# An antibody Fv against the MazF toxin, mutant by mutant

A lysine projects from a loop of the target, the bacterial transcriptional modulator of MazE/toxin MazF, and both chains of the antibody Fv gather around it. Nothing here comes from an assay: a model predicts every structure and every effect on binding.

Target: MRNAGDVVLFRFPQADLAEGKLRPALLLGKLPGEFDDWLTCMVSSQTRHYLPDFDEIVQEGDPDFARSGLKLESVIRVGRLAVIEGDHLLGEVGRITDERLKRIKRHLADWVLE

Starting design: VH: QVQLQESGPGLVKPSETLSLTCTVSGFPVNDQWNHWVRQAPGKGLEWLGVILPRGGTTYNTPFTSRLTISVDTSKNQFSLKLSSVTAADTAVYYCAREDDWALEHWGQGTLVTVSS VL: EIVLTQSPDFQSVTPKEKVTITCRASQSVSILLHWYQQKPDQSPKLLIKHINELMSGIPSRFSGSGSGTDFTLTINSLEAEDAATYYCQQSLGDPYTFGQGTKLEIK

Modelled complex:
Amino acid sequence: MRNAGDVVLFRFPQADLAEGKLRPALLLGKLPGEFDDWLTCMVSSQTRHYLPDFDEIVQEGDPDFARSGLKLESVIRVGRLAVIEGDHLLGEVGRITDERLKRIKRHLADWVLE
Amino acid sequence: QVQLQESGPGLVKPSETLSLTCTVSGFPVNDQWNHWVRQAPGKGLEWLGVILPRGGTTYNTPFTSRLTISVDTSKNQFSLKLSSVTAADTAVYYCAREDDWALEHWGQGTLVTVSS
Amino acid sequence: EIVLTQSPDFQSVTPKEKVTITCRASQSVSILLHWYQQKPDQSPKLLIKHINELMSGIPSRFSGSGSGTDFTLTINSLEAEDAATYYCQQSLGDPYTFGQGTKLEIK
């Protein structure tokens, strides 16, 4: 069963998806309605793209690094959102702490309300 | 193209330390997870441990007191030391590199025999 | 620790027959279940990653299937060169674990 805060694997649709590698995404929540659609944000190992006071970094020393299933230090790109149909979410690999999830949701909500 | 090559002594005396080095070509040693796996003669594959890009390590439970994995980025190598060896540690030792959540690249393996 | 149990341990097979090898995990490994082939005196070779993703250069007679805890490697129309030991492996849990292996021989 999928939950907000889960780290899941998928092949993210982009214009130039030549490699076809699996990518992690963070589940933020199931969309309202009848469809099995999930709001997600992108997780990237390109930590140079980190936006202070907005994004989150999951580092090797953090309490949720191992349990998140992430293999590299990663930025959770709070503004890089996608809606993914549940049938395209390939599998769960872990989850972040509830505290980190609350921070992410707060930053996203504040940004949208500006 | 990624290539891995194990090196080290093929014979180690009981109670001594087994020491092996894996040389990585084609990519920086510290940009992915790097693993050690062994195989006793006629037996299956046994995962020993891993070293992460920032030097963190995780070891399989039976080896936590005897195993050390380390990295030398200047030589593009990662290494294994297994202390207090016995005949039960006789095996072919493989280094392997993880990519895309799987062990995609393997060295040739090197046989290490523990014998008096 | 996630235990992977393969079946059978050993199978002697006639060329061109279909072969199935199963791998059962003691708990879910999500999609992080991989298959390796190891021929005598060689390193393991990754055949299939992520349950069913065939690696480049691997013949299409190999396929993988399954989900969660139950997985299958299938070889359709076995060839003589497929004589080898096959291992499943999971990369979700700590430690990484392998199945005990399945040895295929050709009659």
């Amino acid at each position: 069963m999928r939950n907000a805060g889960d780290v899941v694997l998928f092949r993210f649709p982009q214009a130039d998806l030549a490699e076809g590698k699996l990518r992690p995404a963070l589940l933020l929540g199931k969309l309202p309605g009848e469809f099995d659609d999930w709001l997600t944000c992108m997780v990237s190992s390109q930590t140079r793209h980190y936006l202070p006071d907005f994004d989150e970094i999951v580092q090797e020393g953090d309490p949720d690094f191992a349990r998140s299933g992430l293999k590299l230090e990663s930025v959770i790109r709070v503004g890089r959102l996608a809606v993914i149909e549940g049938d395209h979410l390939l599998g769960e690999v872990g989850r972040i702490t509830d505290e980190r999830l609350k921070r992410i949701k707060r930053h996203l909500a504040d940004w949208v309300l500006e | 193209q990624v290539q891995l090559q194990e090196s080290g002594p093929g014979l180690v005396k009981p109670s001594e330390t087994l020491s092996l080095t894996c040389t990585v070509s084609g990519f920086p040693v510290n940009d992915q997870w790097n693993h050690w796996v062994r195989q006793a003669p006629g037996k299956g594959l046994e995962w020993l441990g891993v070293i992460l890009p920032r030097g963190g390590t995780t070891y399989n439970t039976p080896f936590t007191s005897r195993l050390t994995i380390s990295v030398d980025t200047s030589k593009n190598q990662f290494s294994l030391k297994l202390s207090s060896v016995t005949a039960a540690d006789t095996a072919v030792y493989y280094c392997a590199r993880e990519d895309d959540w799987a062990l995609e690249h393997w060295g040739q393996g090197t046989l290490v025999t523990v014998s008096s | 620790e996630i235990v992977l149990t393969q079946s059978p341990d050993f199978q002697s097979v006639t060329p061109k027959e279909k072969v199935t090898i199963t791998c059962r995990a003691s708990q879910s490994v999500s999609i992080l279940l991989h298959w390796y082939q190891q021929k005598p005196d060689q390193s393991p070779k990754l055949l299939i990653k992520h349950i069913n993703e065939l690696m480049s250069g691997i013949p299409s007679r190999f396929s993988g299937s399954g989900s969660g805890t139950d997985f299958t490697l299938t070889i359709n129309s076995l060839e003589a060169e497929d004589a080898a030991t096959y291992y499943c492996q999971q990369s979700l849990g700590d430690p990484y674990t392998f199945g005990q292996g399945t040895k295929l021989e050709i009659k």

Numbering is sequential along each chain. Binder residues are marked VH or VL, and unmarked residues are the target's.

That lysine is K71. In the starting design it forms a salt bridge with VH E98, hydrogen-bonds with VH W33, VL S91 and VL Y96, and lies against VH W101. CDR-H2 meets the acidic E60 and E73, while VH W101 and several VL side chains cover a hydrophobic patch of L9, L22, L90 and V93. This design is the current lead as the series begins.

## 1. VH P53I

The predicted effect of VH P53I is strongly negative. The CDR-H2 proline only grazes E60 and L72, yet the isoleucine mutant cannot be placed reliably on the target. Proline restricts the backbone, so its value may lie in shaping the loop.

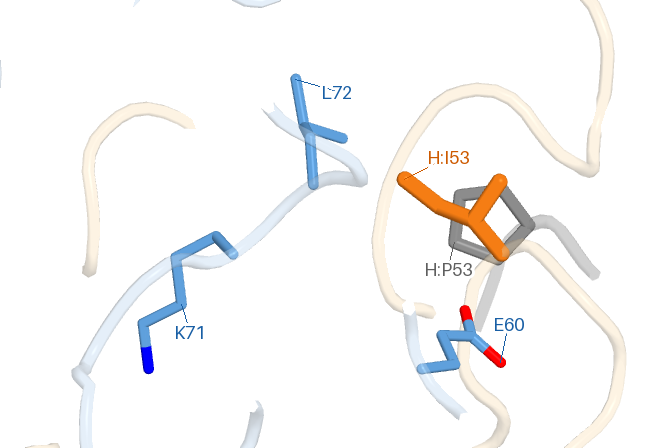
VH P53I near E60, K71 and L72, with the old side chain gray, the new one orange and target residues blue. Only one of the repeated predictions is pictured each time, with dashes for its possible hydrogen bonds; the discussion ignores those that don't recur across predictions.

## 2. VH W101Y

With VH W101Y, predicted affinity increases, and this mutant becomes the current lead. The CDR-H3 tryptophan rests against L9, G69, K71 and V93, whereas the smaller, more polar tyrosine keeps L9 and K71. These contacts do not explain the gain.

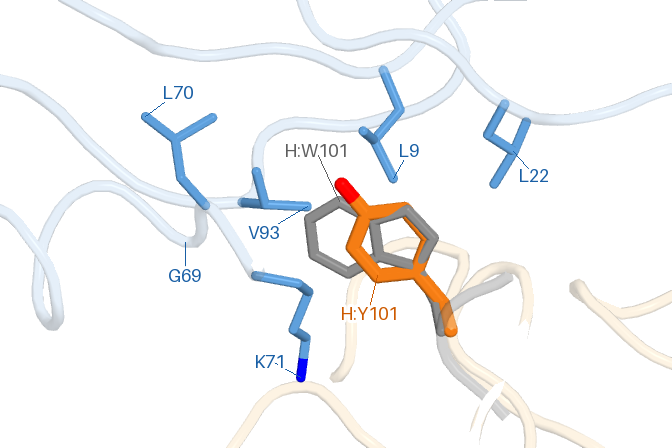
VH W101Y among L9, L22, G69, K71 and V93.

## 3. VH L52E and VH D99S

The mutant combining VH L52E and VH D99S scores far below the current lead. Its pose is uncertain, but the old contacts suggest reasons. VH L52 leans on E60, which could repel a glutamate, and VH D99 makes a salt bridge with K21 that serine cannot. Either replacement could be responsible.

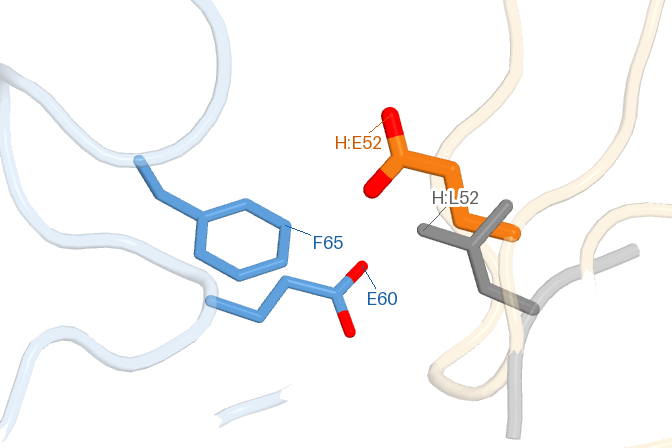
VH L52E beside E60 and F65.

## 4. VH E98D and VL L92F

Pairing VH E98D with VL L92F makes predicted affinity much lower. In the current lead, VH E98 pairs with the charge of K71 and VL L92 touches V93; the mutant has no dependable pose. Aspartate may fall short of the lysine, or phenylalanine may crowd the valine.

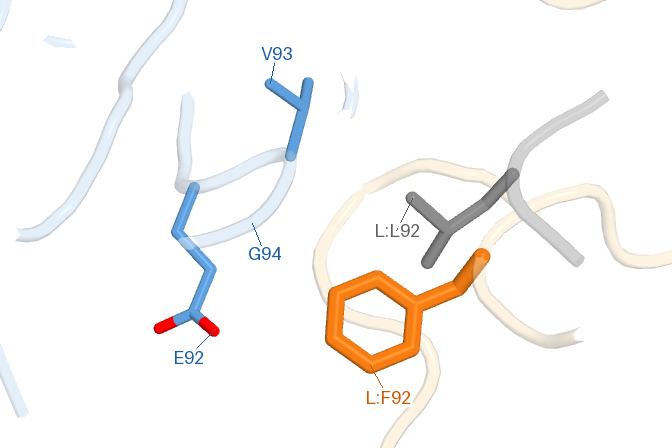
VL L92F near E92, V93 and G94.

## 5. VL S30R

VL S30R underperforms badly in silico. The CDR-L1 serine hydrogen-bonds to the backbone of E92, and with arginine no trustworthy complex emerges. A long, charged side chain probably fits poorly so close to the target's main chain.

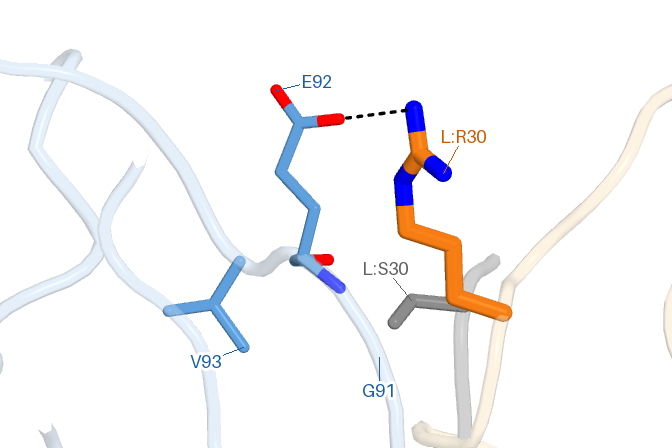
VL S30R alongside G91, E92 and V93.

## 6. VH W33Q

After VH W33Q, predicted affinity increases sharply, and the replacement joins VH Y101 in the current lead. Like tryptophan, the CDR-H1 glutamine lies against K71 and hydrogen-bonds to its backbone. Elsewhere, VH P53 settles onto L72, while VH E98 loses its salt bridge with K71. A slimmer, more flexible side chain may let the neighbouring loops seat better.

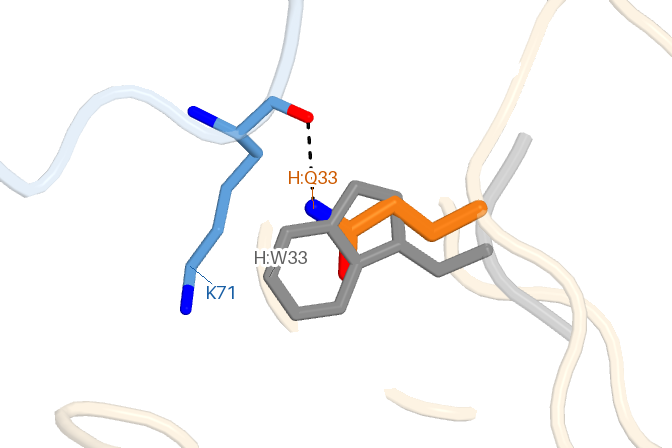
VH W33Q next to K71.

## 7. VL I31L and VL E53R

Together, VL I31L and VL E53R leave predicted affinity about the same, and neither is carried forward. Leucine keeps isoleucine's contacts with L9, L22 and L90 and adds G91. Arginine gives up the salt bridge with R11 and puts a like charge beside it, but removes an acid near E19 and hydrogen-bonds to the backbone of G20. VL L32 also shifts from L9 to V93. Gains and losses may cancel.

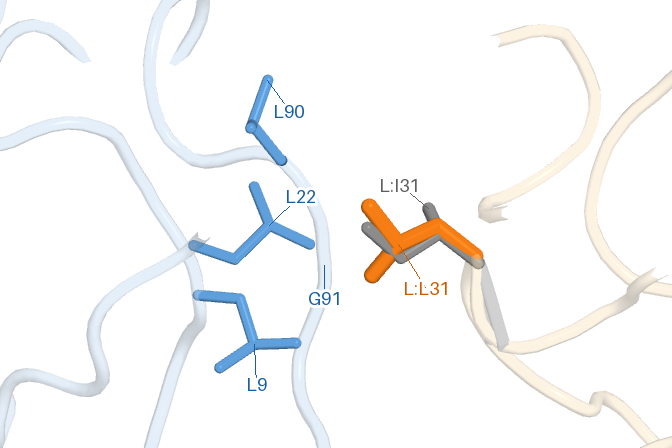
VL I31L among L9, L22, L90 and G91.

## 8. VH Q33D

VH Q33D scores far below the current lead. Glutamine holds the backbone of K71, whereas the aspartate mutant cannot be positioned with confidence. An acid near a lysine sounds attractive, but aspartate is shorter, costly to bury and unable to donate a side-chain hydrogen bond, any of which could matter.

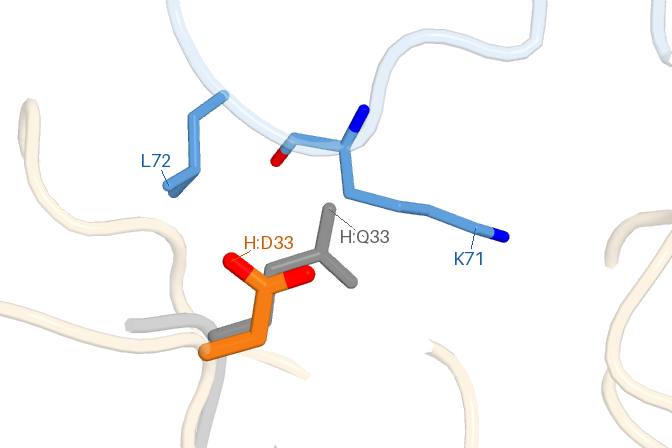
VH Q33D near K71 and L72, with the mutant laid onto the earlier design's pose.

## 9. VH Q33Y

For VH Q33Y, the predicted effect is large and negative. Tyrosine still lies against K71 but lacks glutamine's hydrogen bond to its backbone. Taken with the tryptophan result, this suggests that a rigid aromatic ring suits the position poorly.

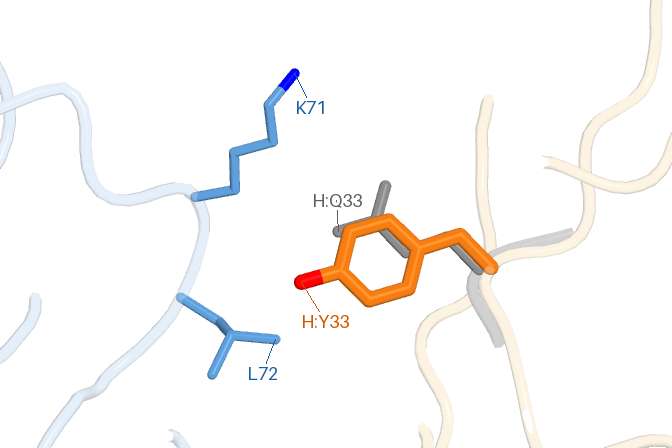
VH Q33Y near K71 and L72, with the old binder laid onto the new pose.

## 10. VH P53A and VL S30T

With VH P53A and VL S30T, predicted affinity decreases steeply. Alanine trades proline's packing against L72 for a backbone hydrogen bond to E60. Threonine loses serine's bond to the backbone of E92 and merely brushes G91 and E92. A looser CDR-H2 or an awkward extra methyl group could be at fault; the pair does not separate them.

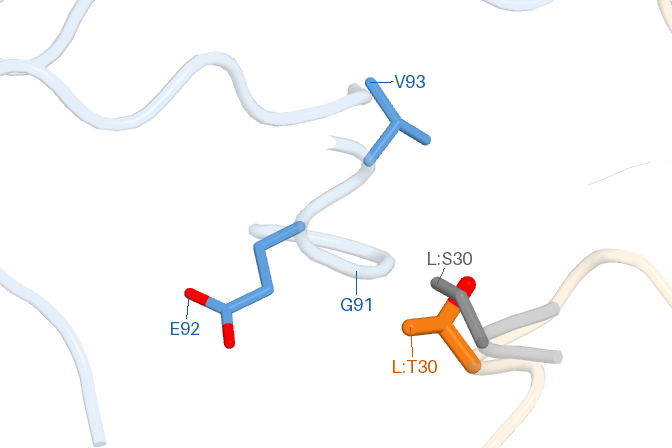
VL S30T beside G91, E92 and V93.

## 11. VH G56T and VH Y101W

The mutant carrying VH G56T and VH Y101W outperforms the current lead in silico and takes its place, retaining VH Q33. Glycine hardly reaches E60, while threonine packs against it and hydrogen-bonds through both backbone and side chain. Tryptophan keeps tyrosine's present contacts with L9, L22 and K71 and adds P24, G69 and V93. VH E98 also regains its packing and salt bridge with K71.

Neither replacement can take the credit alone, particularly since tyrosine scores above tryptophan in mutant 2.

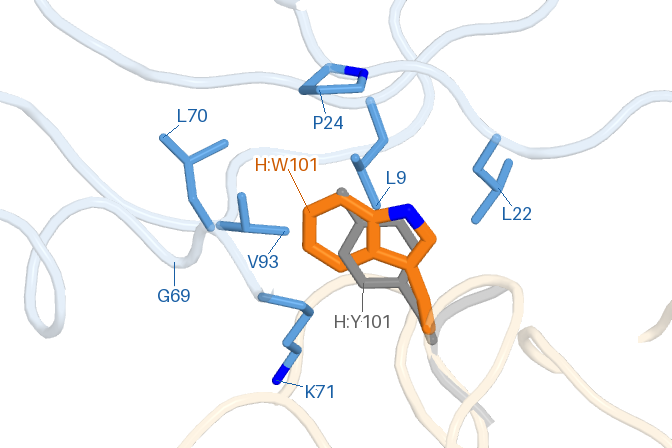
VH Y101W among L9, L22, P24, G69, K71 and V93.

## 12. VH R54L and VH D100L

VH R54L with VH D100L gives far lower predicted affinity. VH L54 keeps arginine's contacts with E60 but loses the salt bridge to E73. VH L100 only skims L22, giving up aspartate's hydrogen bond to that backbone and its packing against K21.

VH T56 loosens on E60 and the VH E98 salt bridge disappears, although VH W101 gains a bond to the backbone of G69 and VL L32 reaches V93. The lost polar contacts plausibly outweigh these additions.

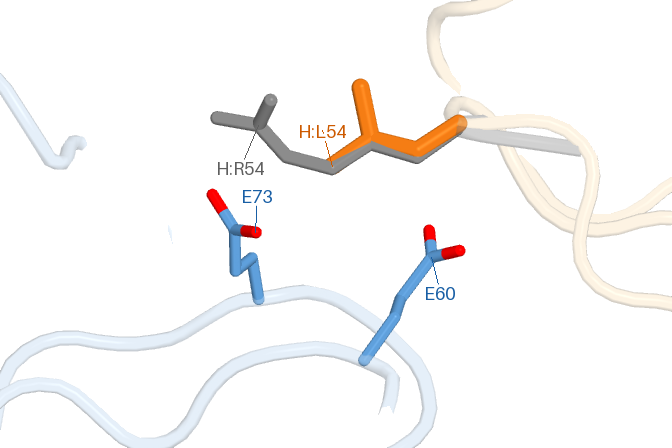
VH R54L near E60 and E73.

## 13. VH P53L

VH P53L has a strongly negative predicted effect. Leucine preserves the contact with L72 and adds a backbone hydrogen bond to E60. However, VH T56 loses its own backbone bond to E60, and VH E98 lets go of K71. As with isoleucine, the likely cost is an altered loop shape.

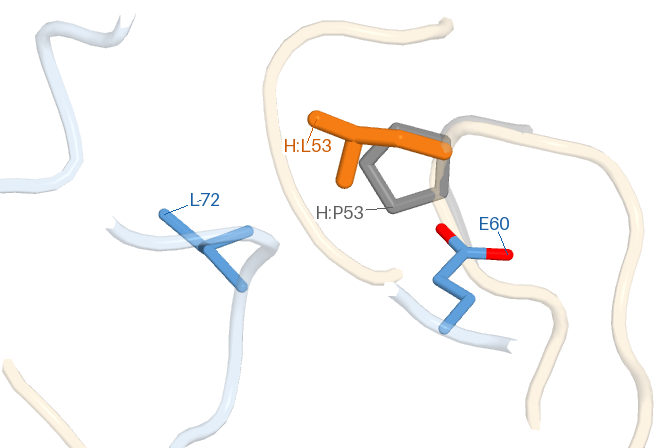
VH P53L beside E60 and L72.

## 14. VH Q33W

Restoring the starting residue through VH Q33W makes predicted affinity decrease greatly. Both side chains lie against K71 and bond to its backbone, so the contacts do not explain the gap. The result mirrors mutant 6 in a different background.

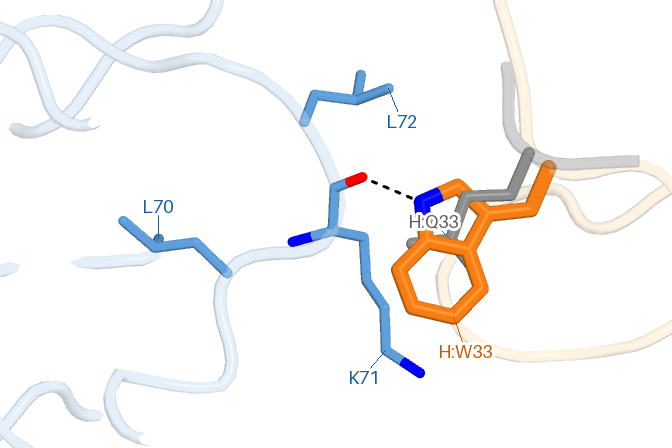
VH Q33W alongside L70, K71 and L72.

## 15. VH Q33Y

VH Q33Y, now alongside VH T56 and VH W101, scores far below the current lead. This time tyrosine keeps both the packing and the backbone hydrogen bond with K71, so losing that bond cannot be the whole explanation for tyrosine's results. VH T56 loses part of its hold on E60, and VH E98 no longer packs against K71, suggesting that the ring displaces its neighbours.

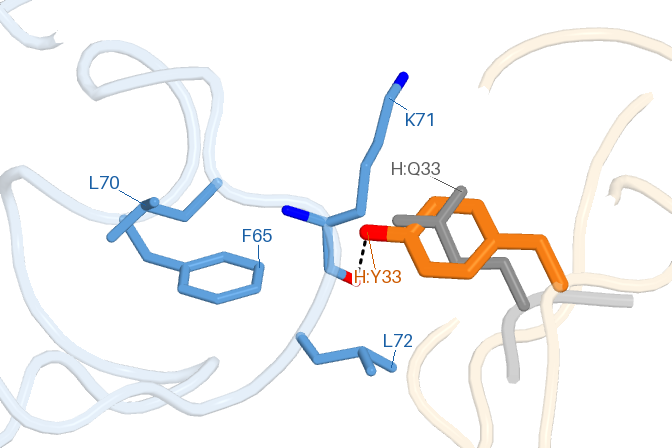
VH Q33Y near F65, L70, K71 and L72.

## 16. VL H50L

With VL H50L, predicted affinity is much lower. The CDR-L2 histidine rests on L22, whereas leucine contacts L9 instead. VL I31 also leaves L22, and VH D100 loses its contacts with K21 and the L22 backbone. Histidine may help keep this whole stretch of the interface aligned.

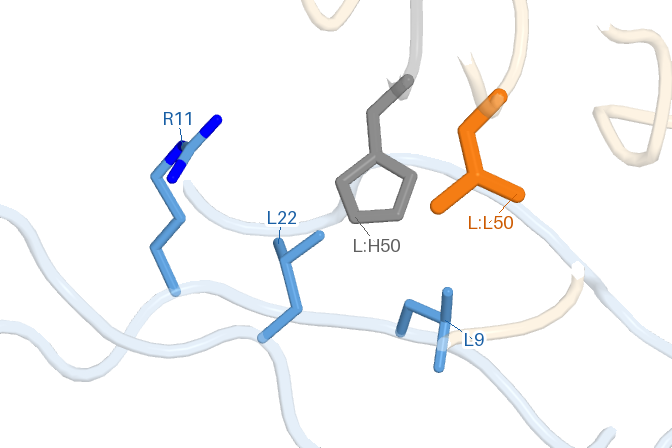
VL H50L among L9, R11 and L22.

## 17. VH R54S and VH W101Y

The combination of VH R54S and VH W101Y underperforms by a wide margin in silico. Serine adds a hydrogen bond to E60 but forfeits the E73 salt bridge, and tyrosine gives up P24, G69 and V93. VH T56 loses its hydrogen bonds to E60, and VH E98 its packing against K71. Mutant 12 also lacks the arginine, which hints at its importance without isolating it.

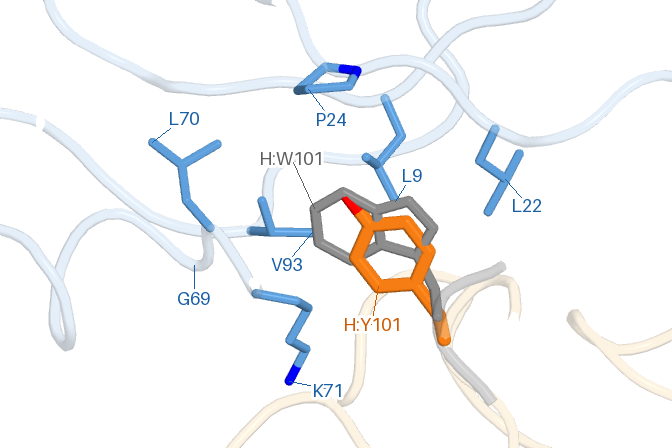
VH W101Y near L9, L22, P24, G69, K71 and V93.

## 18. VH L52A and VH W101Y

For VH L52A with VH W101Y, the predicted effect is negative, though milder than in the previous mutant. Alanine still touches E60 but no longer reaches F65, and tyrosine again loses P24, G69 and V93. VH E98 loses its packing and salt bridge with K71. Reduced hydrophobic contact is a plausible cause, from either replacement or both.

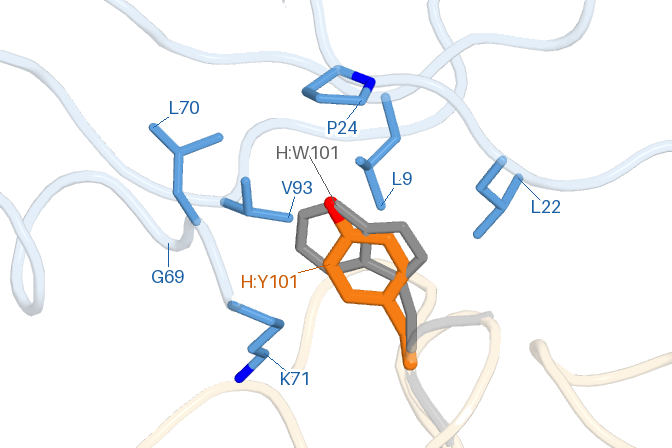
VH W101Y with L9, L22, P24, G69, K71 and V93 around it.

## What the predictions favor

The best design in the series is mutant 11, which scores far above the start and has a confidently modelled interface. It differs from the start only by VH W33Q and VH G56T, since VH position 101 returns to tryptophan.

Final design: VH: QVQLQESGPGLVKPSETLSLTCTVSGFPVNDQQNHWVRQAPGKGLEWLGVILPRGTTTYNTPFTSRLTISVDTSKNQFSLKLSSVTAADTAVYYCAREDDWALEHWGQGTLVTVSS VL: EIVLTQSPDFQSVTPKEKVTITCRASQSVSILLHWYQQKPDQSPKLLIKHINELMSGIPSRFSGSGSGTDFTLTINSLEAEDAATYYCQQSLGDPYTFGQGTKLEIK

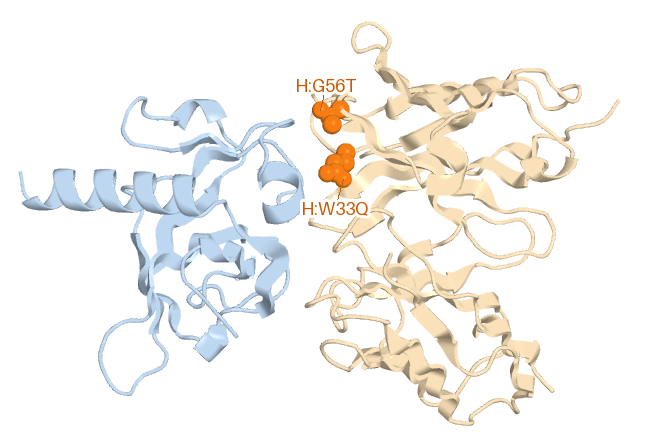
The whole final complex, with the target pale blue, the binder pale orange and side chains that differ from the start as orange spheres.

The predictions favor a binder that surrounds K71 with an acid at VH E98, hydrogen-bonding partners at VL S91 and VL Y96, and an aromatic ring at VH 101, where the choice between tryptophan and tyrosine remains unsettled. The clearest preference is for slim, neutral glutamine at VH 33 over tryptophan, tyrosine or aspartate.

Facing E60 and E73, the favored CDR-H2 keeps proline at VH 53. It also has hydrophobic VH L52 reaching F65, positive VH R54 pairing with E73 and the hydroxyl of VH T56 bonding to E60, although the evidence for these comes from paired replacements.

Over the hydrophobic patch, the best design uses aliphatic side chains at VL 31 and VL 92 and histidine at VL 50. Its rim stays polar, with small VL S30 against the backbone of E92 and acidic VH D99 and VH D100 beside K21. The predictions argue against bulk at VH 33 or VL 30, against replacing the CDR-H2 proline or VL H50, and, less directly, against stripping the charges that face K21 and E73.